# Reading a Binding Site, One Mutant at a Time

Lys36 is the residue to notice first on this target, a DUF2087 domain-containing protein from Proteinivorax. It sits in a basic run, Lys34 to Arg37 with Gln35 in the middle, which gives this side of the site a strong positive charge. Nearby, target Ile4, Phe5, Ala39 and Phe81 offer greasy surface, and target Glu80 and Arg86 add charge at the far edge.

Target sequence: MNEIFETTQAQQEKIIKNYFEENEKLKLKQMPAKQKRKAVILKRIAEEFNPDSKYTEKEVNDLIENIYPDYVTIRRYLIEFGFMERTKDGSKYWIKR

The binder is a 63-residue miniprotein with three strands and a helix. Strand 1 brings acidic residues to the basic run, strands 2 and 3 add aromatic and greasy side chains, and the helix contributes arginines.

Starting design: MEVEIDEDDGRLYIFVAVRARDPNTREAVLGFAEIEAPDGEITADTYDRAVRIAEERLRERLQ

Predicted structure:
Amino acid sequence: MNEIFETTQAQQEKIIKNYFEENEKLKLKQMPAKQKRKAVILKRIAEEFNPDSKYTEKEVNDLIENIYPDYVTIRRYLIEFGFMERTKDGSKYWIKR
Amino acid sequence: MEVEIDEDDGRLYIFVAVRARDPNTREAVLGFAEIEAPDGEITADTYDRAVRIAEERLRERLQ
């Protein structure tokens, strides 16, 4: 999972610094337009989930909403980019190992 | 297919994302890859290699 890009950790950290607020809480300032930058910020958001846990959709929404108000878009992207998976009926979500 | 070229610290990178619809879930899914261009140049070989990796990753997700 961690070998999604050939870009260095330093490049990824630069993107995270640009798009997240520099304080104790993880807050995304704006959604990037480019797919590479989306992948980086989504990877960082995925790290806030416990990889050993399964979540309901509401639990996923509540966690993401603390980071960015448009949690539906982020949740959809986490699935689309392959950072999360879910059951067909959407009853459970989990981090893809 | 989406192709993005990025420059960082004097080095060039190509990022490729390939999209498909999962027939079971009806969700959009992506396979993507980024590679560094050798010698600071995006050649046809660089492009083809990035596409091949992105397509392989997409295929793995669709099984």

Structures and changes in binding alike are computed here, never measured. Each mutant is compared with the best design so far, and only a mutant predicted to improve on it is carried forward.

## 1. p.Tyr13Phe + p.Glu27Tyr

Problem: Tyr13 is on the binder's strand 2 and Glu27 on strand 3. Would the binder bind better or worse after both mutations?

Solution: Far worse, according to the prediction, so the starting design stays. Before the change, binder Tyr13 packs against target Thr7 and Gln11, while binder Glu27 forms a salt bridge with target Arg86. The mutant has no reliably modelled pose, so its contacts can't explain the drop or say which mutation matters more.

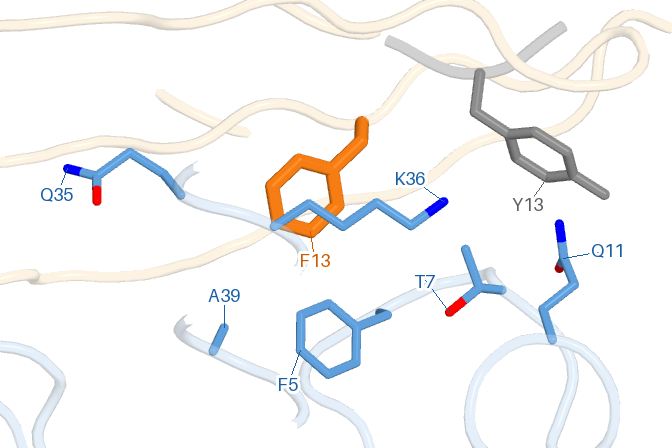
Binder p.Tyr13Phe laid onto the earlier design's pose, old side chain gray and new one orange, with target residues including Thr7, Gln11 and Lys36 in blue. Only one of the repeated predictions is pictured each time, with dashes for its possible hydrogen bonds; the description keeps to bonds found in a majority of the models.

## 2. p.Ile35Thr + p.Arg57Val

Problem: Quick question: do these mutations, one on strand 3 and one on the helix, make the binder bind the target better?

Solution: No, it is predicted to bind worse, and the starting design stays. The Arg57 side chain hydrogen-bonds to the backbone of target Ile4; Val57 only grazes that residue. Position 35 goes from a faint touch on target Glu6 to nothing. Valine's side chain cannot hydrogen-bond, which probably contributes, though the two mutations are not separated.

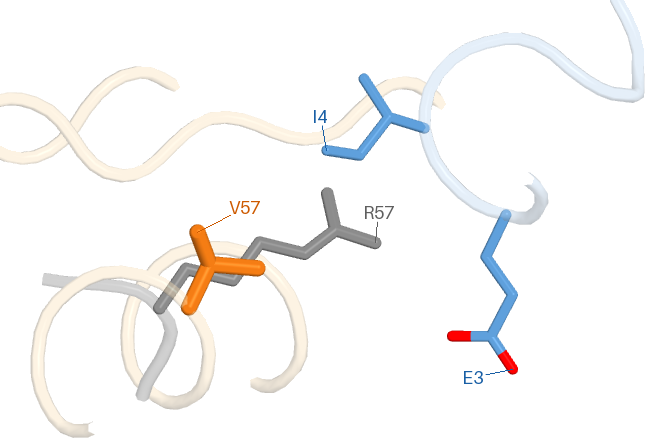
Binder p.Arg57Val beside target Glu3 and Ile4.

## 3. p.Asp8Glu + p.Glu34Met

Problem: State how this pair, on strands 1 and 3, alters the interaction between the binder and the target.

Solution: It leaves the predicted interaction about the same, so the mutant is not carried forward. Glu8 swaps a salt bridge with target Lys14 for ones with target Lys36 and Arg37, and binder Asp9 picks up Lys14. Met34 gives up Glu34's salt bridge with target Lys36 and its hydrogen bond to target Thr7, but packs on target Phe5 and Lys36. Gains and losses plausibly balance.

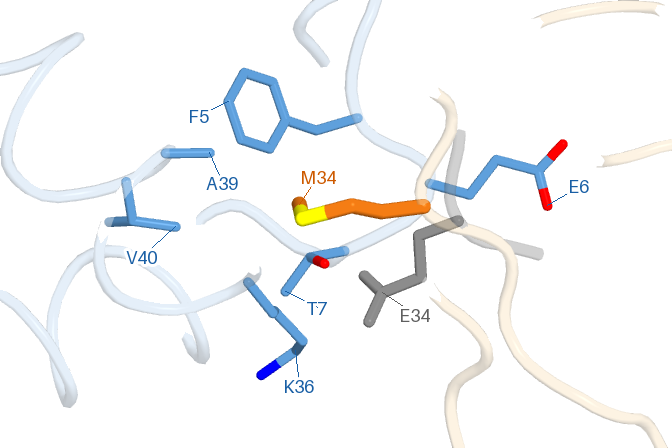
Binder p.Glu34Met among target Phe5, Glu6, Thr7 and Lys36.

## 4. p.Arg19His + p.Glu27Ile

Problem: Keep or toss, binding-wise, for this pair on strands 2 and 3?

Solution: Either; predicted binding is about the same, and the best design so far is left as it is. Two salt bridges disappear: binder Arg19 with target Glu80, and binder Glu27 with target Arg86. His19 merely brushes target Gln35, but Ile27 still packs on Arg86. Perhaps that packing makes up for some of the lost charge pairing.

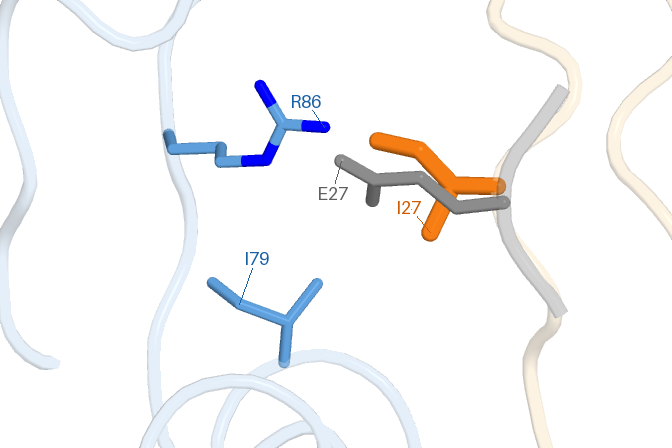
Binder p.Glu27Ile beside target Ile79 and Arg86.

## 5. p.Leu30Met + p.Ala33Val + p.Glu34Met

Problem: Predict the consequence of these three strand 3 mutations for target engagement.

Solution: Probably stronger engagement, so this mutant becomes the best design so far. Met30 keeps the backbone pairing with target Glu80 and packs on both Glu80 and Phe81. Val33 lightly touches target Ile4. Met34 loses the polar contacts of Glu34 but packs on target Phe5, Thr7, Lys36 and Ala39. More greasy contact is a likely reason, but the credit belongs to the trio: p.Glu34Met made no clear difference alongside p.Asp8Glu.

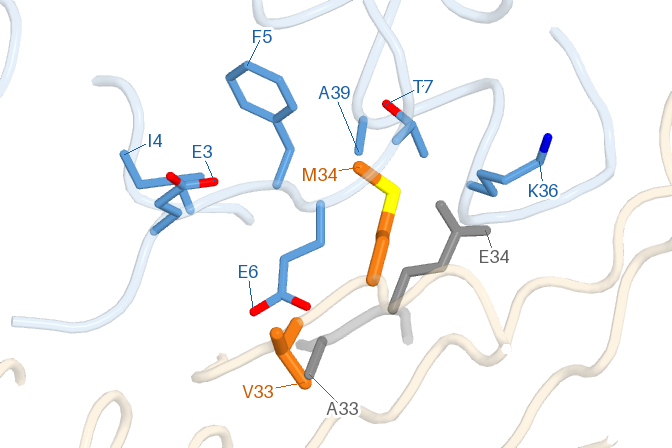
Binder p.Glu34Met and p.Ala33Val near target Ile4, Phe5, Lys36 and Ala39.

## 6. p.Glu27Asp + p.Ala28Thr + p.Ile35Leu

Problem: Would the binder bind better or worse after these three mutations, all on strand 3?

Solution: Better, by prediction, and the mutant is carried forward. Asp27 keeps the salt bridge with target Arg86 and the packing on target Ile79. Thr28 settles more firmly against target Glu80 than Ala28 did, while Leu35 loses a faint touch on target Glu6. These shifts are small and don't fully explain the gain, which can't be assigned to one mutation.

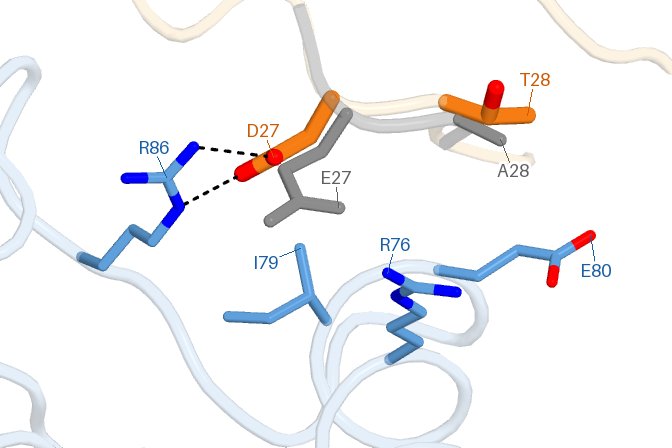
Binder p.Glu27Asp and p.Ala28Thr near target Ile79, Glu80 and Arg86.

## 7. p.Asp6Gln + p.Asp8Tyr + p.Thr25Gln

Problem: Quick question: does this trio, two mutations on strand 1 and one in a loop, make the binder bind the target better?

Solution: No, it is predicted to bind far worse, and the best design so far stands. Asp6 has salt bridges with target Lys36 and Arg37, and Asp8 has one with Lys36. Gln6 only grazes the basic run; Tyr8 packs on target Gln11 and Lys36 but carries no charge. Gln25 still reaches the backbone of target Arg86. Losing two negative charges opposite a basic surface is the likely problem.

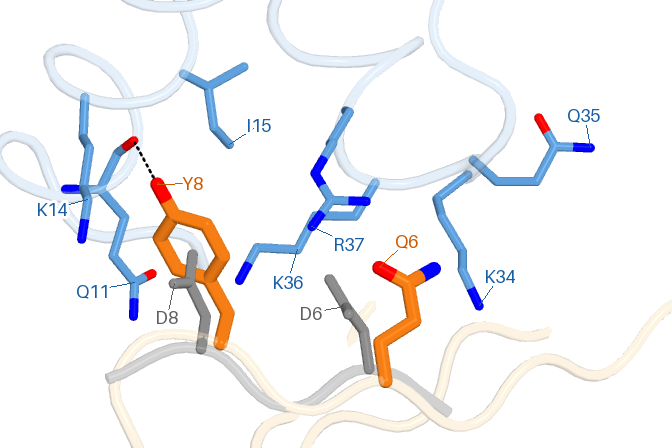
Binder p.Asp8Tyr and p.Asp6Gln facing target Gln11, Lys14, Lys36 and Arg37.

## 8. p.Asp6Tyr + p.Phe15Asn + p.Val29Gly

Problem: State how this trio, one mutation on each strand, alters the interaction between the binder and the target.

Solution: The interaction is predicted to be greatly diminished, so the mutant is dropped. Asp6 starts with its salt bridges to target Lys36 and Arg37, Phe15 packs on target Gln35, and Val29 lightly touches target Ile79 and Glu80. No trustworthy pose shows what replaces them. Loss of Asp6's charge may contribute, but the three effects can't be untangled.

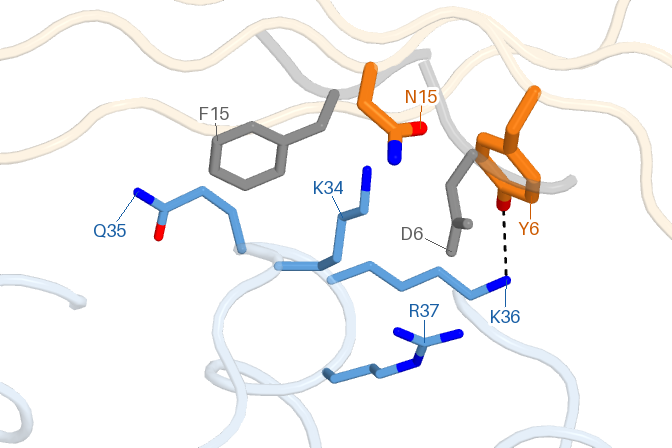
Binder p.Asp6Tyr and p.Phe15Asn near target Lys34, Gln35, Lys36 and Arg37.

## 9. p.Glu4Asp + p.Phe15Val + p.Glu60Asp

Problem: Keep or toss, binding-wise, for mutations on strand 1, strand 2 and the helix?

Solution: Toss; binding is predicted to worsen, and the best design so far remains. Glu4 packs on target Lys34 and Gln35 and hydrogen-bonds to Gln35's backbone, whereas Asp4 just skims Lys34. Val15 has only a light touch on Gln35, where Phe15 packs. Position 60 has no steady contact either way. Both strand replacements are smaller, which probably explains the thinner contact.

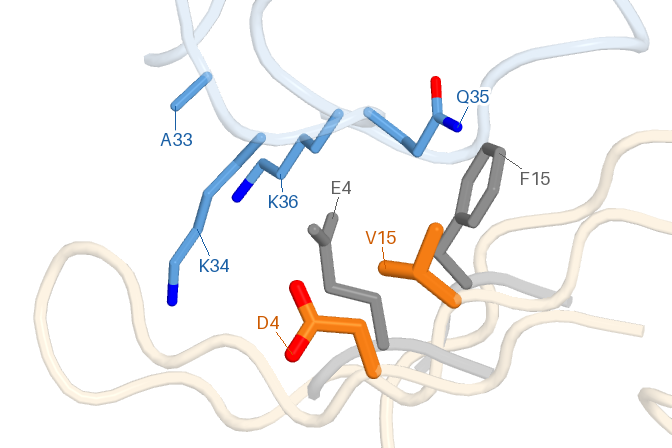
Binder p.Glu4Asp and p.Phe15Val near target Lys34, Gln35 and Lys36.

## 10. p.Asp9Glu + p.Phe15Arg

Problem: Predict the consequence of this pair, in a loop and on strand 2, for target engagement.

Solution: Probably much weaker engagement, and the mutant is not kept. In the best design so far, Asp9 has a salt bridge with target Lys14 and Phe15 packs on target Gln35. The mutant's pose is too uncertain to read. Still, Arg15 adds positive charge near a basic run, which likely does not help.

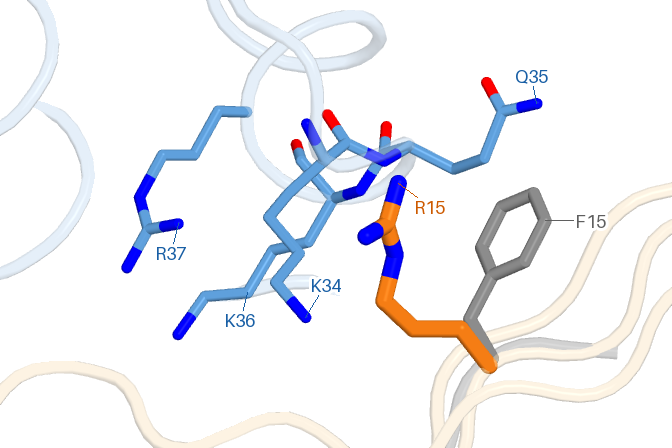
Binder p.Phe15Arg laid onto the earlier design's pose, near target Lys34, Gln35, Lys36 and Arg37.

## 11. p.Tyr13Arg + p.Arg49Leu

Problem: Would the binder bind better or worse after these mutations on strand 2 and the helix?

Solution: Worse, the prediction suggests, so the best design so far stays. Tyr13 packs on and hydrogen-bonds to target Gln11; Arg13 instead sits close to target Lys36, positive against positive. That repulsion is a likely cause. Binder Asp6, Asp8 and Asp9 also lose salt bridges to the basic surface. Position 49 has no steady contact before or after.

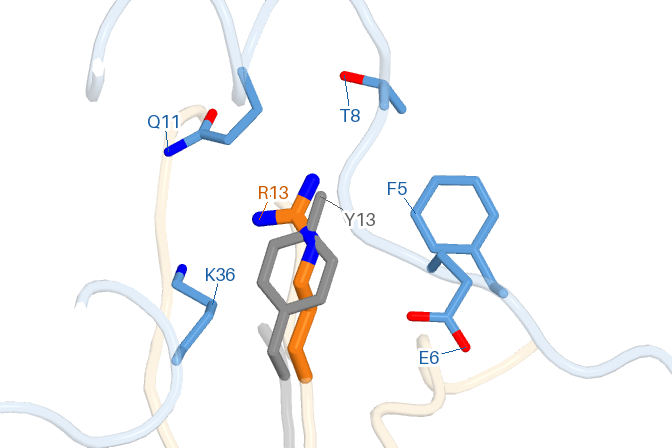
Binder p.Tyr13Arg near target Phe5, Gln11 and Lys36.

## 12. p.Glu2Asn + p.Asn24Glu + p.Glu60Arg

Problem: Quick question: does this trio, on strand 1, in a loop and on the helix, make the binder bind the target better?

Solution: No, predicted binding stays about the same, and the mutant is not carried forward. Glu2's hydrogen bond and packing with target Gln35 vanish in Asn2. Glu24 touches target Lys88 as faintly as Asn24 did, and position 60 remains out of contact. The Glu2 contact seems to add little, unless another mutation hides its loss.

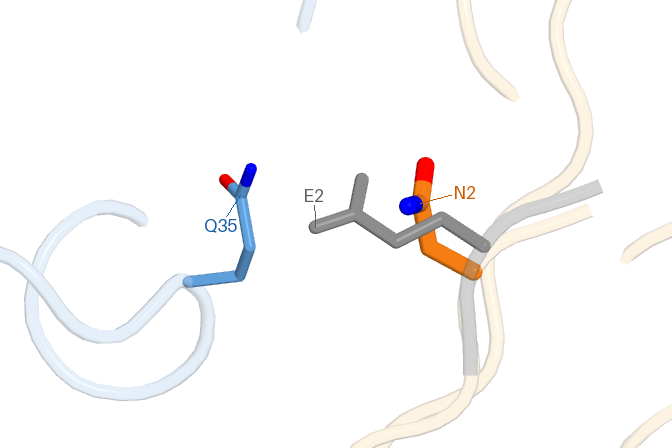
Binder p.Glu2Asn beside target Gln35.

## 13. p.Asp6Pro + p.Asp9Glu + p.Phe32Tyr

Problem: State how this trio, on strand 1, in a loop and on strand 3, alters the interaction between the binder and the target.

Solution: The interaction is predicted to be severely diminished, and the best design so far is unchanged. Asp6 starts with salt bridges to target Lys36 and Arg37, Asp9 with one to target Lys14, and Phe32 packs on target Ala39 and Phe81. No dependable pose shows the mutant's contacts. Proline removes Asp6's charge, a plausible part of the loss, but the share of each mutation is unknown.

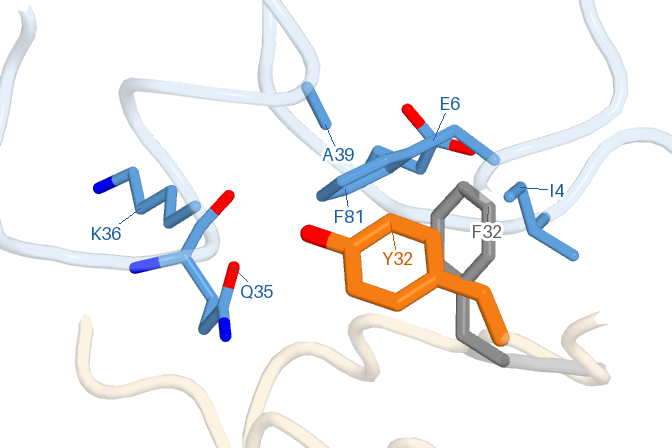
Binder p.Phe32Tyr laid onto the earlier design's pose, near target Ile4, Ala39 and Phe81.

## 14. p.Glu2Pro + p.Asp6Asn + p.Phe15His

Problem: Keep or toss, binding-wise, for two mutations on strand 1 and one on strand 2?

Solution: Toss; binding is predicted to worsen greatly. The modelled binder takes up a different pose, in which His15 meets target Phe5, Glu6 and Thr7 instead of Gln35. Pro2 and Asn6 have no steady contact. Asn6 is neutral, so the salt bridges to target Lys36 and Arg37 are gone, a likely part of the trouble.

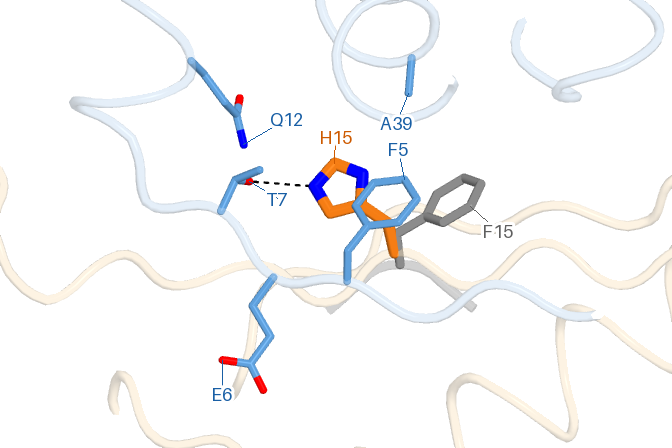
Binder p.Phe15His near target Phe5, Glu6 and Thr7, with the old binder laid onto the new pose.

## 15. p.Phe15Trp + p.Phe32Gln

Problem: Predict the consequence of this pair, on strands 2 and 3, for target engagement.

Solution: Probably weaker engagement, so the mutant is set aside. Trp15 still packs on target Gln35, but Gln32 only skims target Phe81, where Phe32 packs on both Phe81 and Ala39. Placing a polar side chain against greasy surface is the likelier fault, though Trp15 isn't cleared.

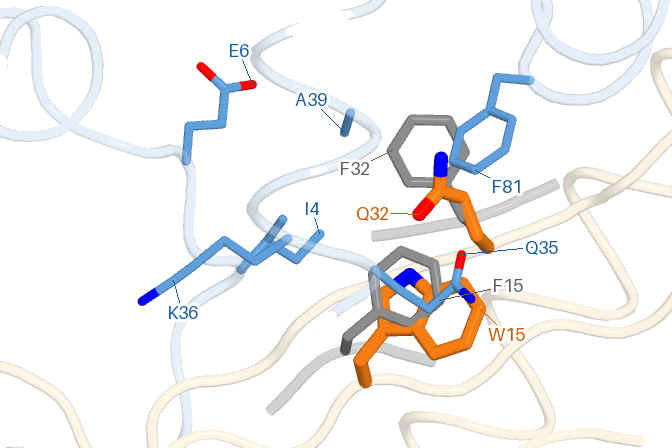
Binder p.Phe32Gln and p.Phe15Trp near target Gln35, Ala39 and Phe81.

## 16. p.Arg19Tyr + p.Asn24Gln + p.Met34Lys

Problem: Would the binder bind better or worse after these mutations on strand 2, in a loop and on strand 3?

Solution: Far worse, as predicted, and the best design so far stays. Arg19 has a salt bridge with target Glu80, Asn24 barely meets target Lys88, and Met34 packs on target Phe5 and Lys36. The mutant's pose can't be trusted. Lys34 would bring positive charge near target Lys36, a possible reason.

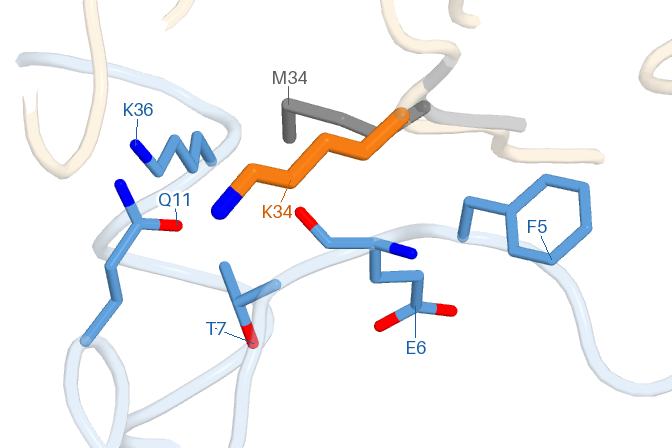
Binder p.Met34Lys laid onto the earlier design's pose, near target Phe5, Thr7 and Lys36.

## 17. p.Ile5Leu + p.Leu35Ile

Problem: Quick question: does this pair, on strands 1 and 3, make the binder bind the target better?

Solution: No, binding is predicted to stay about the same, so neither mutation is adopted. Leu5 gains a backbone hydrogen bond to target Lys34, and Ile35 packs on target Glu3 and Ile4, but binder Arg57 loses its packing on Ile4. Both swaps exchange greasy residues of equal size, which fits a small effect.

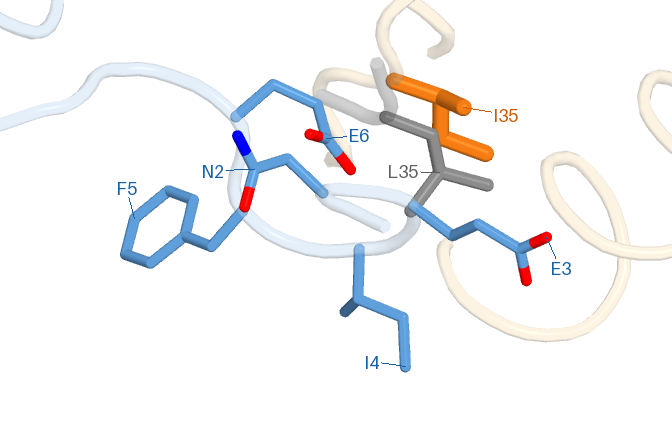
Binder p.Leu35Ile near target Glu3, Ile4 and Glu6.

## 18. p.Phe15Val + p.Asn24Trp + p.Glu36Leu

Problem: State how this trio, on strand 2, in a loop and on strand 3, alters the interaction between the binder and the target.

Solution: The interaction is predicted to be diminished, and the mutant is dropped. Trp24 packs on target Lys88 and Leu36 gains a backbone pairing with target Glu3, yet neither rescues the design. Val15 again only brushes target Gln35. Its smaller side chain is a plausible weak point, as other contacts shift too.

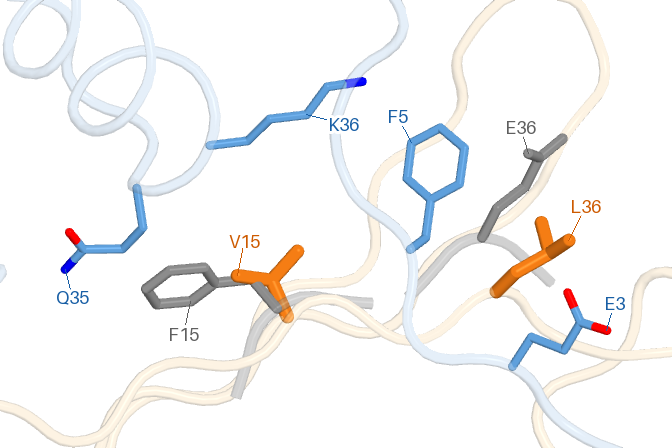
Binder p.Glu36Leu and p.Phe15Val near target Glu3, Phe5 and Gln35.

## 19. p.Phe32Trp + p.Arg49Glu

Problem: Keep or toss, binding-wise, for this pair on strand 3 and the helix?

Solution: Keep; binding is predicted to improve, and the mutant becomes the best design so far. Trp32 holds Phe32's packing on target Ala39 and Phe81, adds target Ile4, and hydrogen-bonds to Phe81's backbone. Tryptophan's larger aromatic side chain likely helps. Glu49 makes no steady contact, though its effect isn't tested separately.

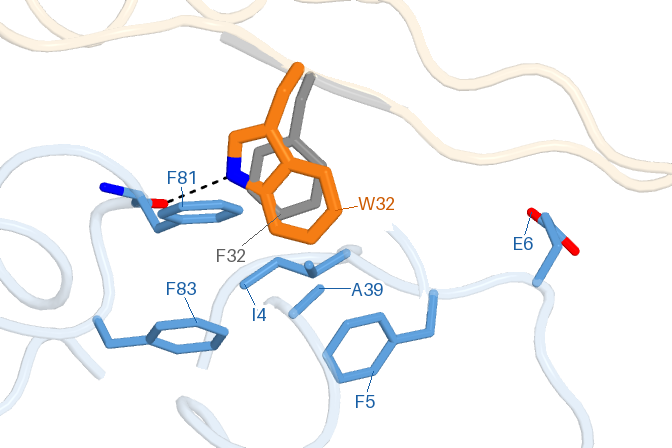
Binder p.Phe32Trp near target Ile4, Ala39 and Phe81.

## The final design

This last mutant is the overall best, predicted to bind far better than the starting design. It carries Met30, Val33, Met34, Asp27, Thr28, Leu35, Trp32 and Glu49.

Final design: MEVEIDEDDGRLYIFVAVRARDPNTRDTVMGWVMLEAPDGEITADTYDEAVRIAEERLRERLQ

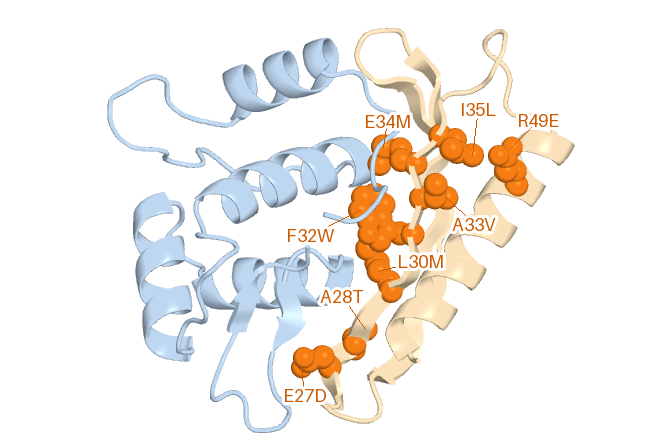
The whole final complex, target pale blue and binder pale orange, with side chains that differ from the start as orange spheres.

## What this target wants from a binder

The predictions favor negative charge on strand 1, facing target Lys14, Lys36 and Arg37. Every mutant that neutralizes Asp6 is predicted to be far worse, though always with other mutations present. Asp8 tolerates glutamate in one pairing. Asp9 is best left alone: glutamate there appears only in much weaker mutants, never by itself.

On strand 3, position 32 favors a large aromatic side chain against target Ile4, Ala39 and Phe81. Tryptophan appears in an improved design, while glutamine and tyrosine appear in weaker ones, all in combinations. Methionine suits position 34, and aspartate at 27 keeps its salt bridge with target Arg86, although isoleucine there was tolerated in one pair.

On strand 2, Phe15 is worth keeping: no replacement tried there came out ahead, though none was tested alone. Tyr13 also looks worth keeping. On the helix, Arg57 favors a side chain that can hydrogen-bond to the target's backbone near Glu3 and Ile4.

Above all, avoid adding positive charge opposite the basic run; arginine at 13 or 15 and lysine at 34 all appear in weaker predicted binders. Positions 2 and 24 look more forgiving, but that too is a prediction awaiting experiment.